A phenylalanine in a loop just beyond a greasy helix is the landmark of this site, on a collagen-like protein from a Flavobacteriales bacterium. The binder is a 91-residue minibinder. Every structure and every effect on binding here is a computational prediction, not a measurement.

Target: MKTFKKTVLLTLIASISLLFSCAKDGKDGAPGPAGQAGNANVKSQIFDVNSWNWSSNQTNLNATIISNTIVNSGSVMVYMETSAYSGVWAALPLSFSGTEVIYAYSASNVNIVANPQPTSLERFKVVAVASSARIANPNVDYTNYEEVKATFNLKD

Starting binder: HEKKKYRFTFEFIISENDSIVIKGILDTEDGAAKMTFYRNINGIETELGPVAIVANLEEEDLDLIAELFKMEYEKKYGKKLKVKKEIIEIN

A model of the two together, with the target as the first chain:
Amino acid sequence: MKTFKKTVLLTLIASISLLFSCAKDGKDGAPGPAGQAGNANVKSQIFDVNSWNWSSNQTNLNATIISNTIVNSGSVMVYMETSAYSGVWAALPLSFSGTEVIYAYSASNVNIVANPQPTSLERFKVVAVASSARIANPNVDYTNYEEVKATFNLKD
Amino acid sequence: HEKKKYRFTFEFIISENDSIVIKGILDTEDGAAKMTFYRNINGIETELGPVAIVANLEEEDLDLIAELFKMEYEKKYGKKLKVKKEIIEIN
Repeated sequence: MKTFKKTVLLTLIASISLLFSCAKDGKDGAPGPAGQAGNANVKSQIFDVNSWNWSSNQTNLNATIISNTIVNSGSVMVYMETSAYSGVWAALPLSFSGTEVIYAYSASNVNIVANPQPTSLERFKVVAVASSARIANPNVDYTNYEEVKATFNLKD
Repeated sequence: HEKKKYRFTFEFIISENDSIVIKGILDTEDGAAKMTFYRNINGIETELGPVAIVANLEEEDLDLIAELFKMEYEKKYGKKLKVKKEIIEIN
């Protein structure tokens, strides 16, 4: 089997499979305000991840900006700043030059899987976008962090 | 180069009325897929919560996702799974 060529995919699938033995219904059965499209919020949260925070090519970010509503109807983007390119936020998923970084998100959490495992400080910016904000801005290139920052007036 | 999207559904049957379902869309332009996970009990699907964002995929890799999940689940929980796969080109 050629699964070893997809190390980050295997790791992410294995991590997710741990969640299924005692799965519970999500708590978000609550709708947003009365069918209102006023849920036009975009929020961001930055995480500094030191080398010792990684285990088995993974780390978890306590991304409290990710609500059940964001998971069910919104979008979550993650950007990575490496020490080699300070001030440059590259969108995940990332695949170049022997490096792969992918992610999964759920309420209040982002699981990052990276190969090779980082050995220095890495920074991640999580951006949670409500469905209404994405609909109002359909032409934004979400792989371009500077465009996202300018569009939604985000702060570094 | 081809700008195709594939919708895929993988069902992992645990017993007659109990399965796990992975649903996703692969966009071949960037090789990325977004995947959502469900538990199906007696025909009722409930979201399990995680949404996975993966990269560097081609259409051929979708079968690998199903095989990896089956392998990891069976290893962790000791329950054999039967797999049903559906892959449909959209656009």

That phenylalanine is F20. The binder's first helix lies along the target helix bearing L9, L10 and I13, and its fourth strand pairs with target Y103 and Y105. Each mutant is made from, and compared with, the template, meaning the best design so far.

The mutant with V to A at position 54, L to I at position 64 and K to Y at position 76 is predicted to underperform the template. The original side chains touch target L9, K6 and L18, respectively. The mutant has no reliable pose, so the loss cannot be traced to a contact or a single edit.

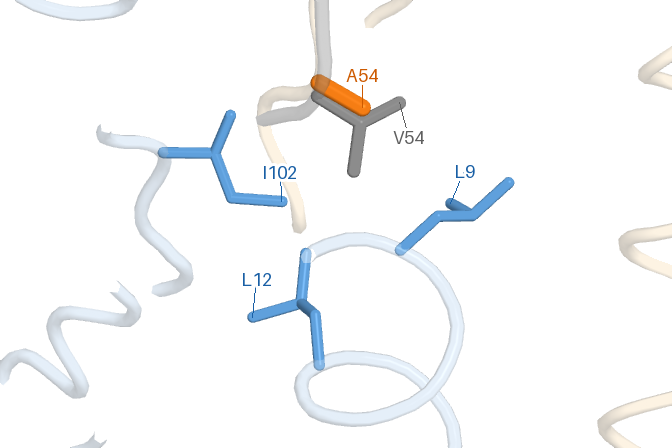
V to A at position 54 near target L9, L12 and I102, with the old side chain gray, the new one orange and target residues blue. Here and below, any dashes link polar atoms that lie close in one sampled model; the text goes by what most predictions agree on, which may be fewer bonds.

With M to Q at position 71, the modelled association seems to hold. This helix methionine only grazes target L10, and glutamine makes no lasting contact, so there is apparently little to lose.

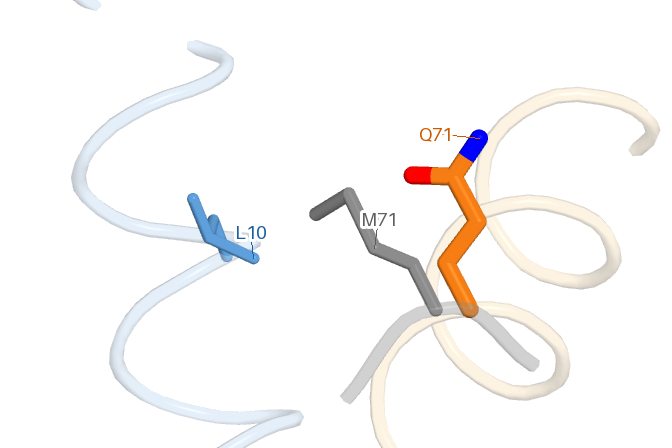
M to Q at position 71, beside target L10.

Predicted affinity after Y to F at position 77 turns out about the same. Removing the hydroxyl ends a hydrogen bond to the target's S17 backbone, while the ring still rests on S21. That bond appears dispensable.

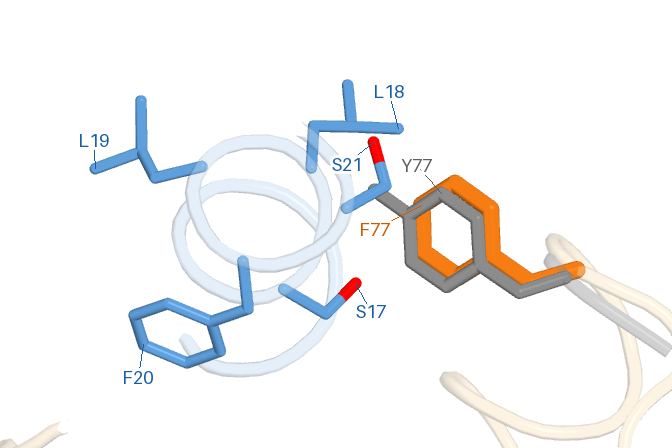
Y to F at position 77, with target S17 through S21.

Carrying V to I at position 51, the binder far outperforms the template in predicted binding. Valine lies against target Y105 and shares a backbone hydrogen bond with it, whereas isoleucine meets target I16, and the pose shifts. Binder I53 loses its backbone bond to target Y103, which V54 now pairs with. Binder D30 gains a salt bridge to target R134, and binder K34 bonds to the target's G74 backbone. The gain plausibly comes from this whole rearrangement. This mutant becomes the template.

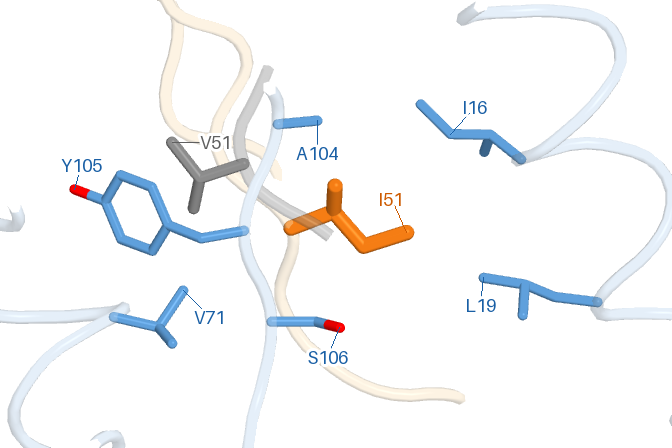
V to I at position 51, with target I16, L19 and Y105.

Relative to the template, K to R at position 34, I to D at position 51 and E to S at position 72 greatly weaken the computed association. No dependable pose remains to replace the old contacts with target G74, I16, L10 and A14. A charge facing hydrophobic I16 is a likely problem, though it is not tested alone.

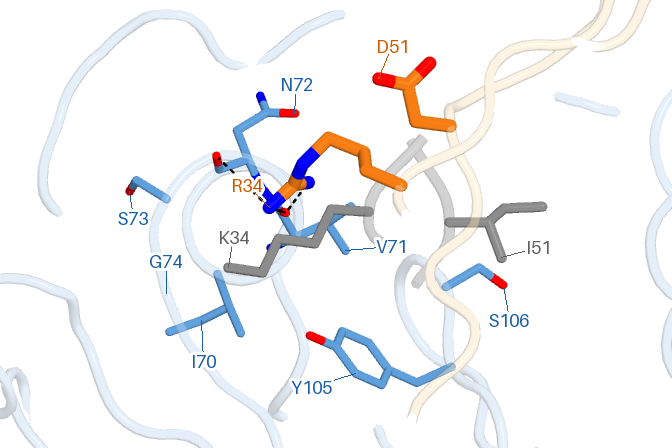
K to R at position 34 and I to D at position 51, with target V71, G74 and Y105.

Next is E to P at position 72, and predicted affinity is maintained. Glutamate lies against target L10 and A14, while proline touches S17, and binder F69 moves from S17 to I16. Proline usually strains a helix, and the contacts do not show why it is tolerated here.

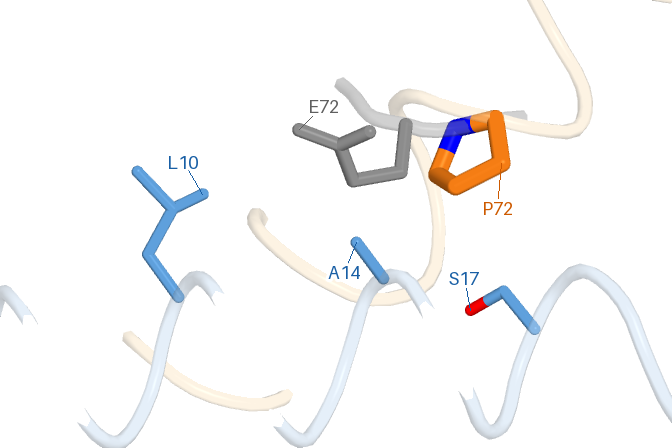
E to P at position 72, with target L10, A14 and S17.

The mutant with K to Q at position 34, V to T at position 54 and F to Y at position 69 falls below the template in predicted binding. Position 34 trades its hydrogen bond to the target's G74 backbone for one to V71. Threonine keeps the strand pairing but loses target Y105, and tyrosine loses target F20. Adding hydroxyls at two hydrophobic contacts may be the cost, but the edits are not separated.

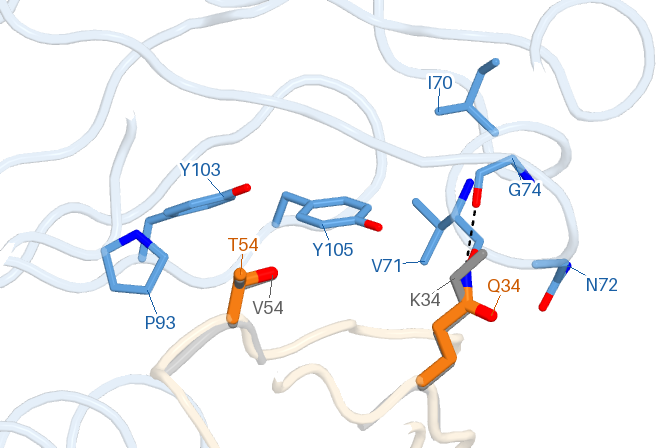
V to T at position 54 and K to Q at position 34, with target V71, G74, Y103 and Y105.

With A to R at position 55, L to T at position 57 and K to F at position 76, modelled association seems to deteriorate sharply. The original residues touch target I102, L9 and L18, and the mutant cannot be placed with confidence. Both loop edits put polar groups against greasy partners, one possible cause.

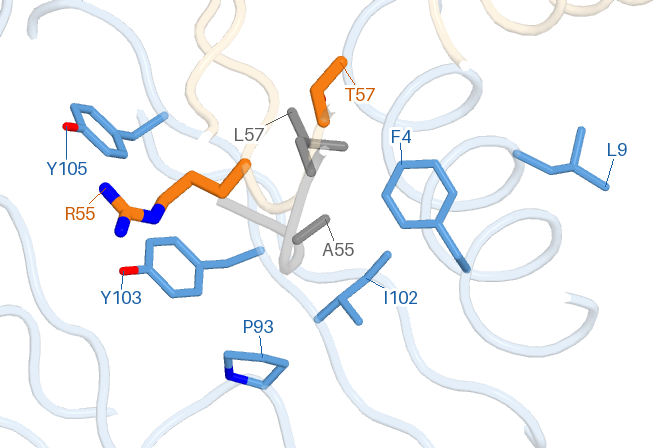
A to R at position 55 and L to T at position 57, with target L9, P93 and I102.

Computed affinity following D to A at position 30, L to V at position 48 and L to F at position 64 turns out much lower. Alanine gives up the salt bridge to target R134, valine stays on F20, and phenylalanine contacts L9 where leucine met K6. The pose shifts, and binder K34 loses its bond to target G74. Lost charge pairing or added bulk could be responsible.

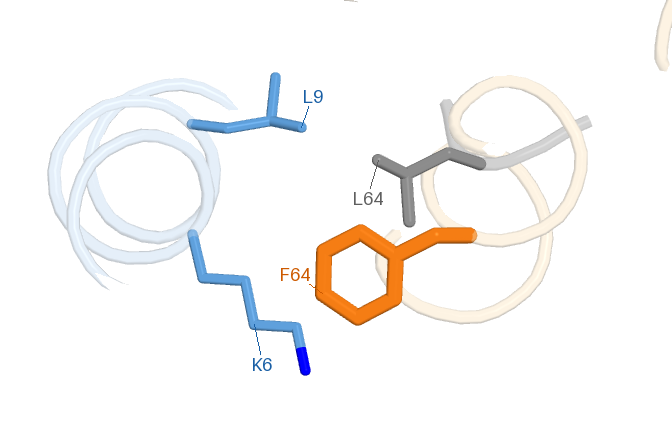
L to F at position 64, with target K6 and L9.

The binder carrying L to F at position 68 matches the template in predicted binding. Both side chains cover target L9, L10 and I13, and binder I65 picks up L9. This patch seems to accept either an aliphatic or an aromatic partner.

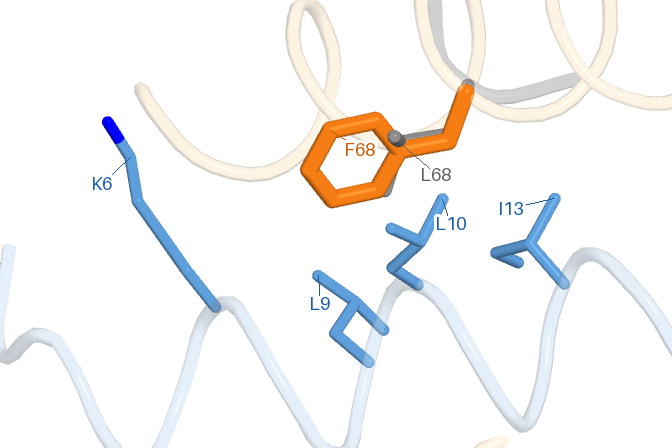
L to F at position 68, with target L9, L10 and I13.

Relative to the template, P to E at position 50 strengthens the modelled association. Proline sits against target N68, V71 and N72, while glutamate only brushes these and Y105 and S106. Binder K34 adds a hydrogen bond to the target's V71 backbone. Removing proline may let the strand settle, though such light contacts do not establish the cause. The edit joins the template.

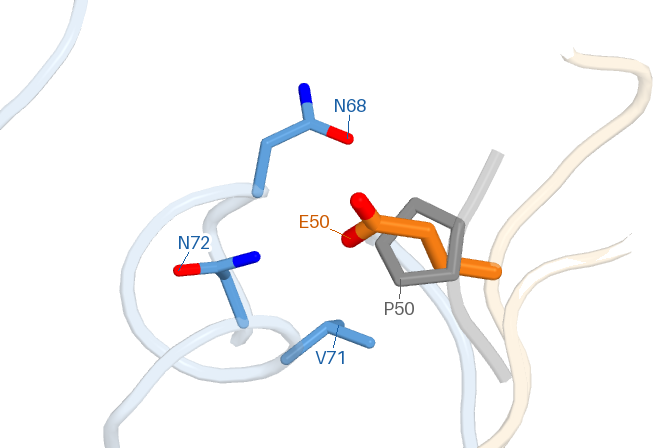
P to E at position 50, with target N68, V71 and N72.

The next mutant has I to V at position 51, D to E at position 63 and K to E at position 80, and predicted affinity improves. The restored valine keeps target I16 and adds F20 and S106, unlike its contacts in the starting pose. Binder F69 gains target I16, while binder E72 trades L10 for S17. Positions 63 and 80 make no persistent contact before or after. Valine may suit the shifted pose, but it cannot be credited alone. All three edits enter the template.

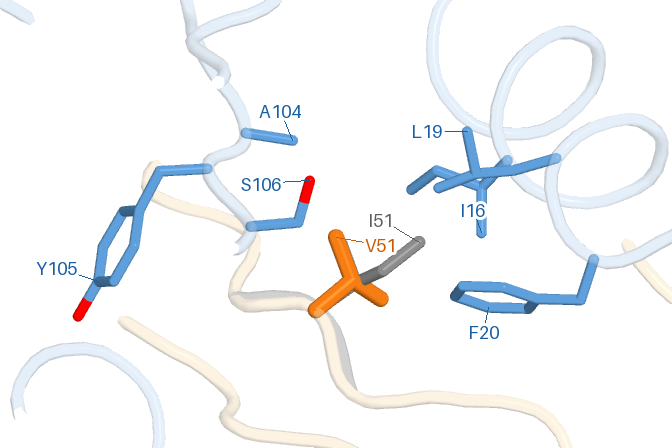
I to V at position 51, with target I16, F20 and S106.

The mutant with E to N at position 72 parallels the template in predicted binding. Asparagine touches target A14 and S17 just as glutamate does, suggesting that the charge is not needed.

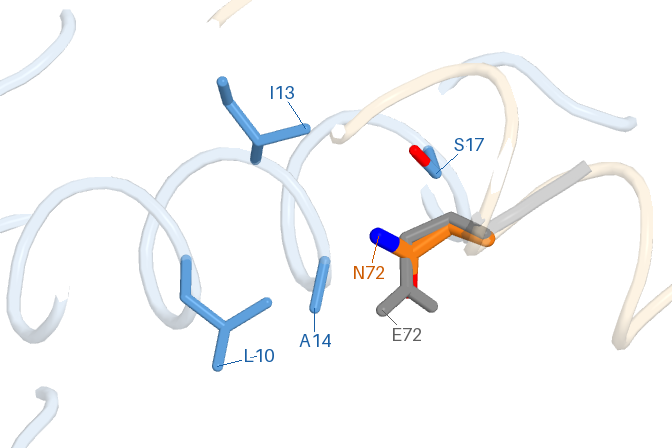
E to N at position 72, with target A14 and S17.

With F to Y at position 12, the computed association seems to hold. Neither ring on this first binder strand engages the target consistently, which probably explains the indifference.

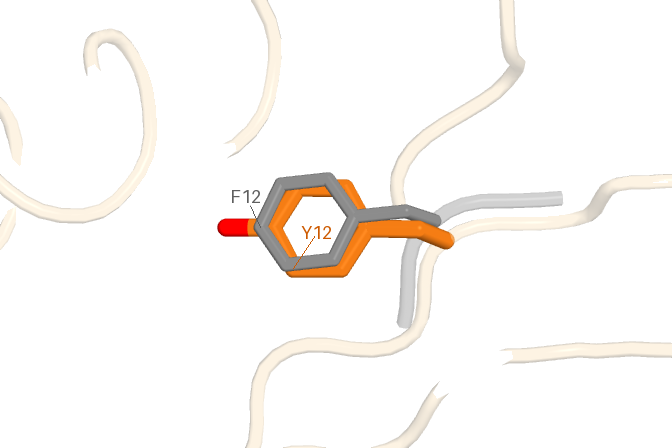
F to Y at position 12, with no target residue close enough to draw.

Predicted affinity following D to T at position 61 turns out essentially unchanged. A salt bridge to target K5 gives way to glancing contact with T3 and L9. Binder N56 loses its bond to K5 but gains target F4, and binder L57 leaves L9. The bridge appears optional.

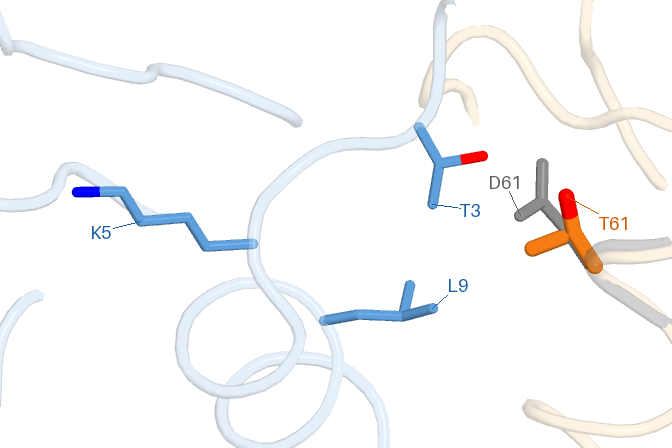
D to T at position 61, with target T3, K5 and L9.

Carrying E to D at position 60, the binder is level with the template in modelled binding. The shorter acid hardly reaches target K2, so this salt bridge also seems to contribute little.

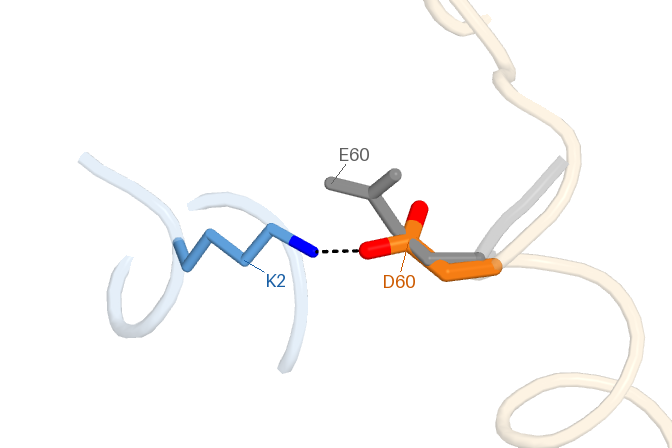
E to D at position 60, beside target K2.

Relative to the template, V to A at position 54, now on its own, weakens the predicted association. Alanine keeps its backbone bond and contact with target Y103 but no longer reaches P93 or Y105. Strand pairing alone seems insufficient, and valine's branched, nonpolar side chain probably supplies the rest.

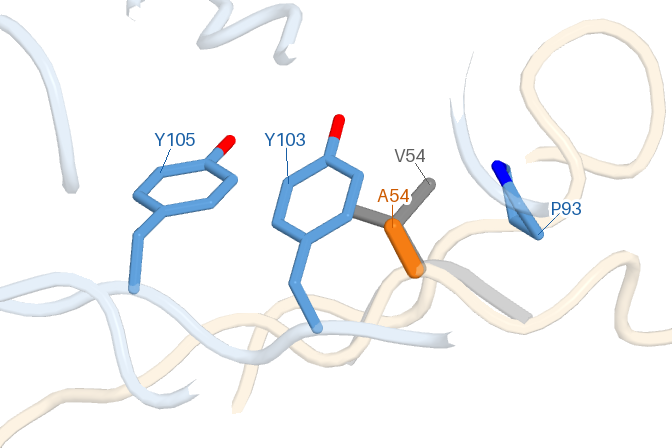
V to A at position 54, with target P93, Y103 and Y105.

The best design, predicted to bind far better than the start and with a confidently modelled interface, is: HEKKKYRFTFEFIISENDSIVIKGILDTEDGAAKMTFYRNINGIETELGEVAIVANLEEEDLELIAELFKMEYEKKYGKELKVKKEIIEIN

It differs from the start by P to E at position 50, D to E at position 63 and K to E at position 80. Position 51 is valine again.

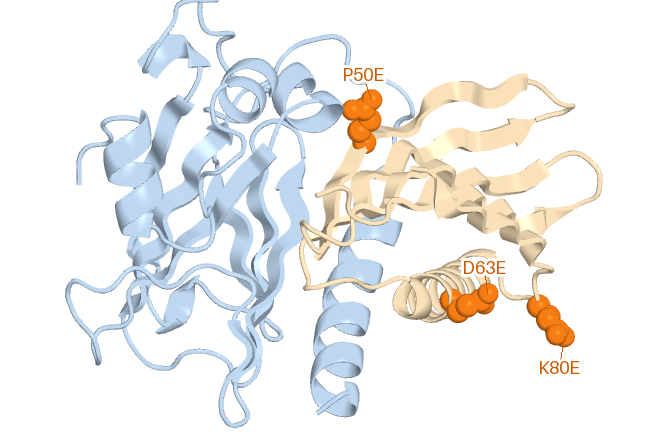
The final complex, with the target pale blue, the binder pale orange and side chains that differ from the start as orange spheres.

The predictions favor a binder that pairs with the target's strand while covering its hydrophobic helix. Binder A52 and V54 make backbone bonds to target Y105 and Y103, and position 54 prefers valine to alanine. Position 51 suits a branched hydrophobe against target I16, and position 50 does better with glutamate than proline. Binder F37 and L48 cover target F20, while L57, I65, F69 and leucine or phenylalanine at 68 line the target helix.

Binder D30 and K34 reach target R134 and the backbone at V71 and G74, and seem worth keeping, although neither is changed alone. The salt bridges from positions 60 and 61 are individually dispensable, and positions 12, 71, 72 and 77 tolerate the single edits tried. The predictions argue against shrinking position 54 and, less certainly because those edits come in groups, against polar or charged side chains at positions 51, 54, 55 and 57.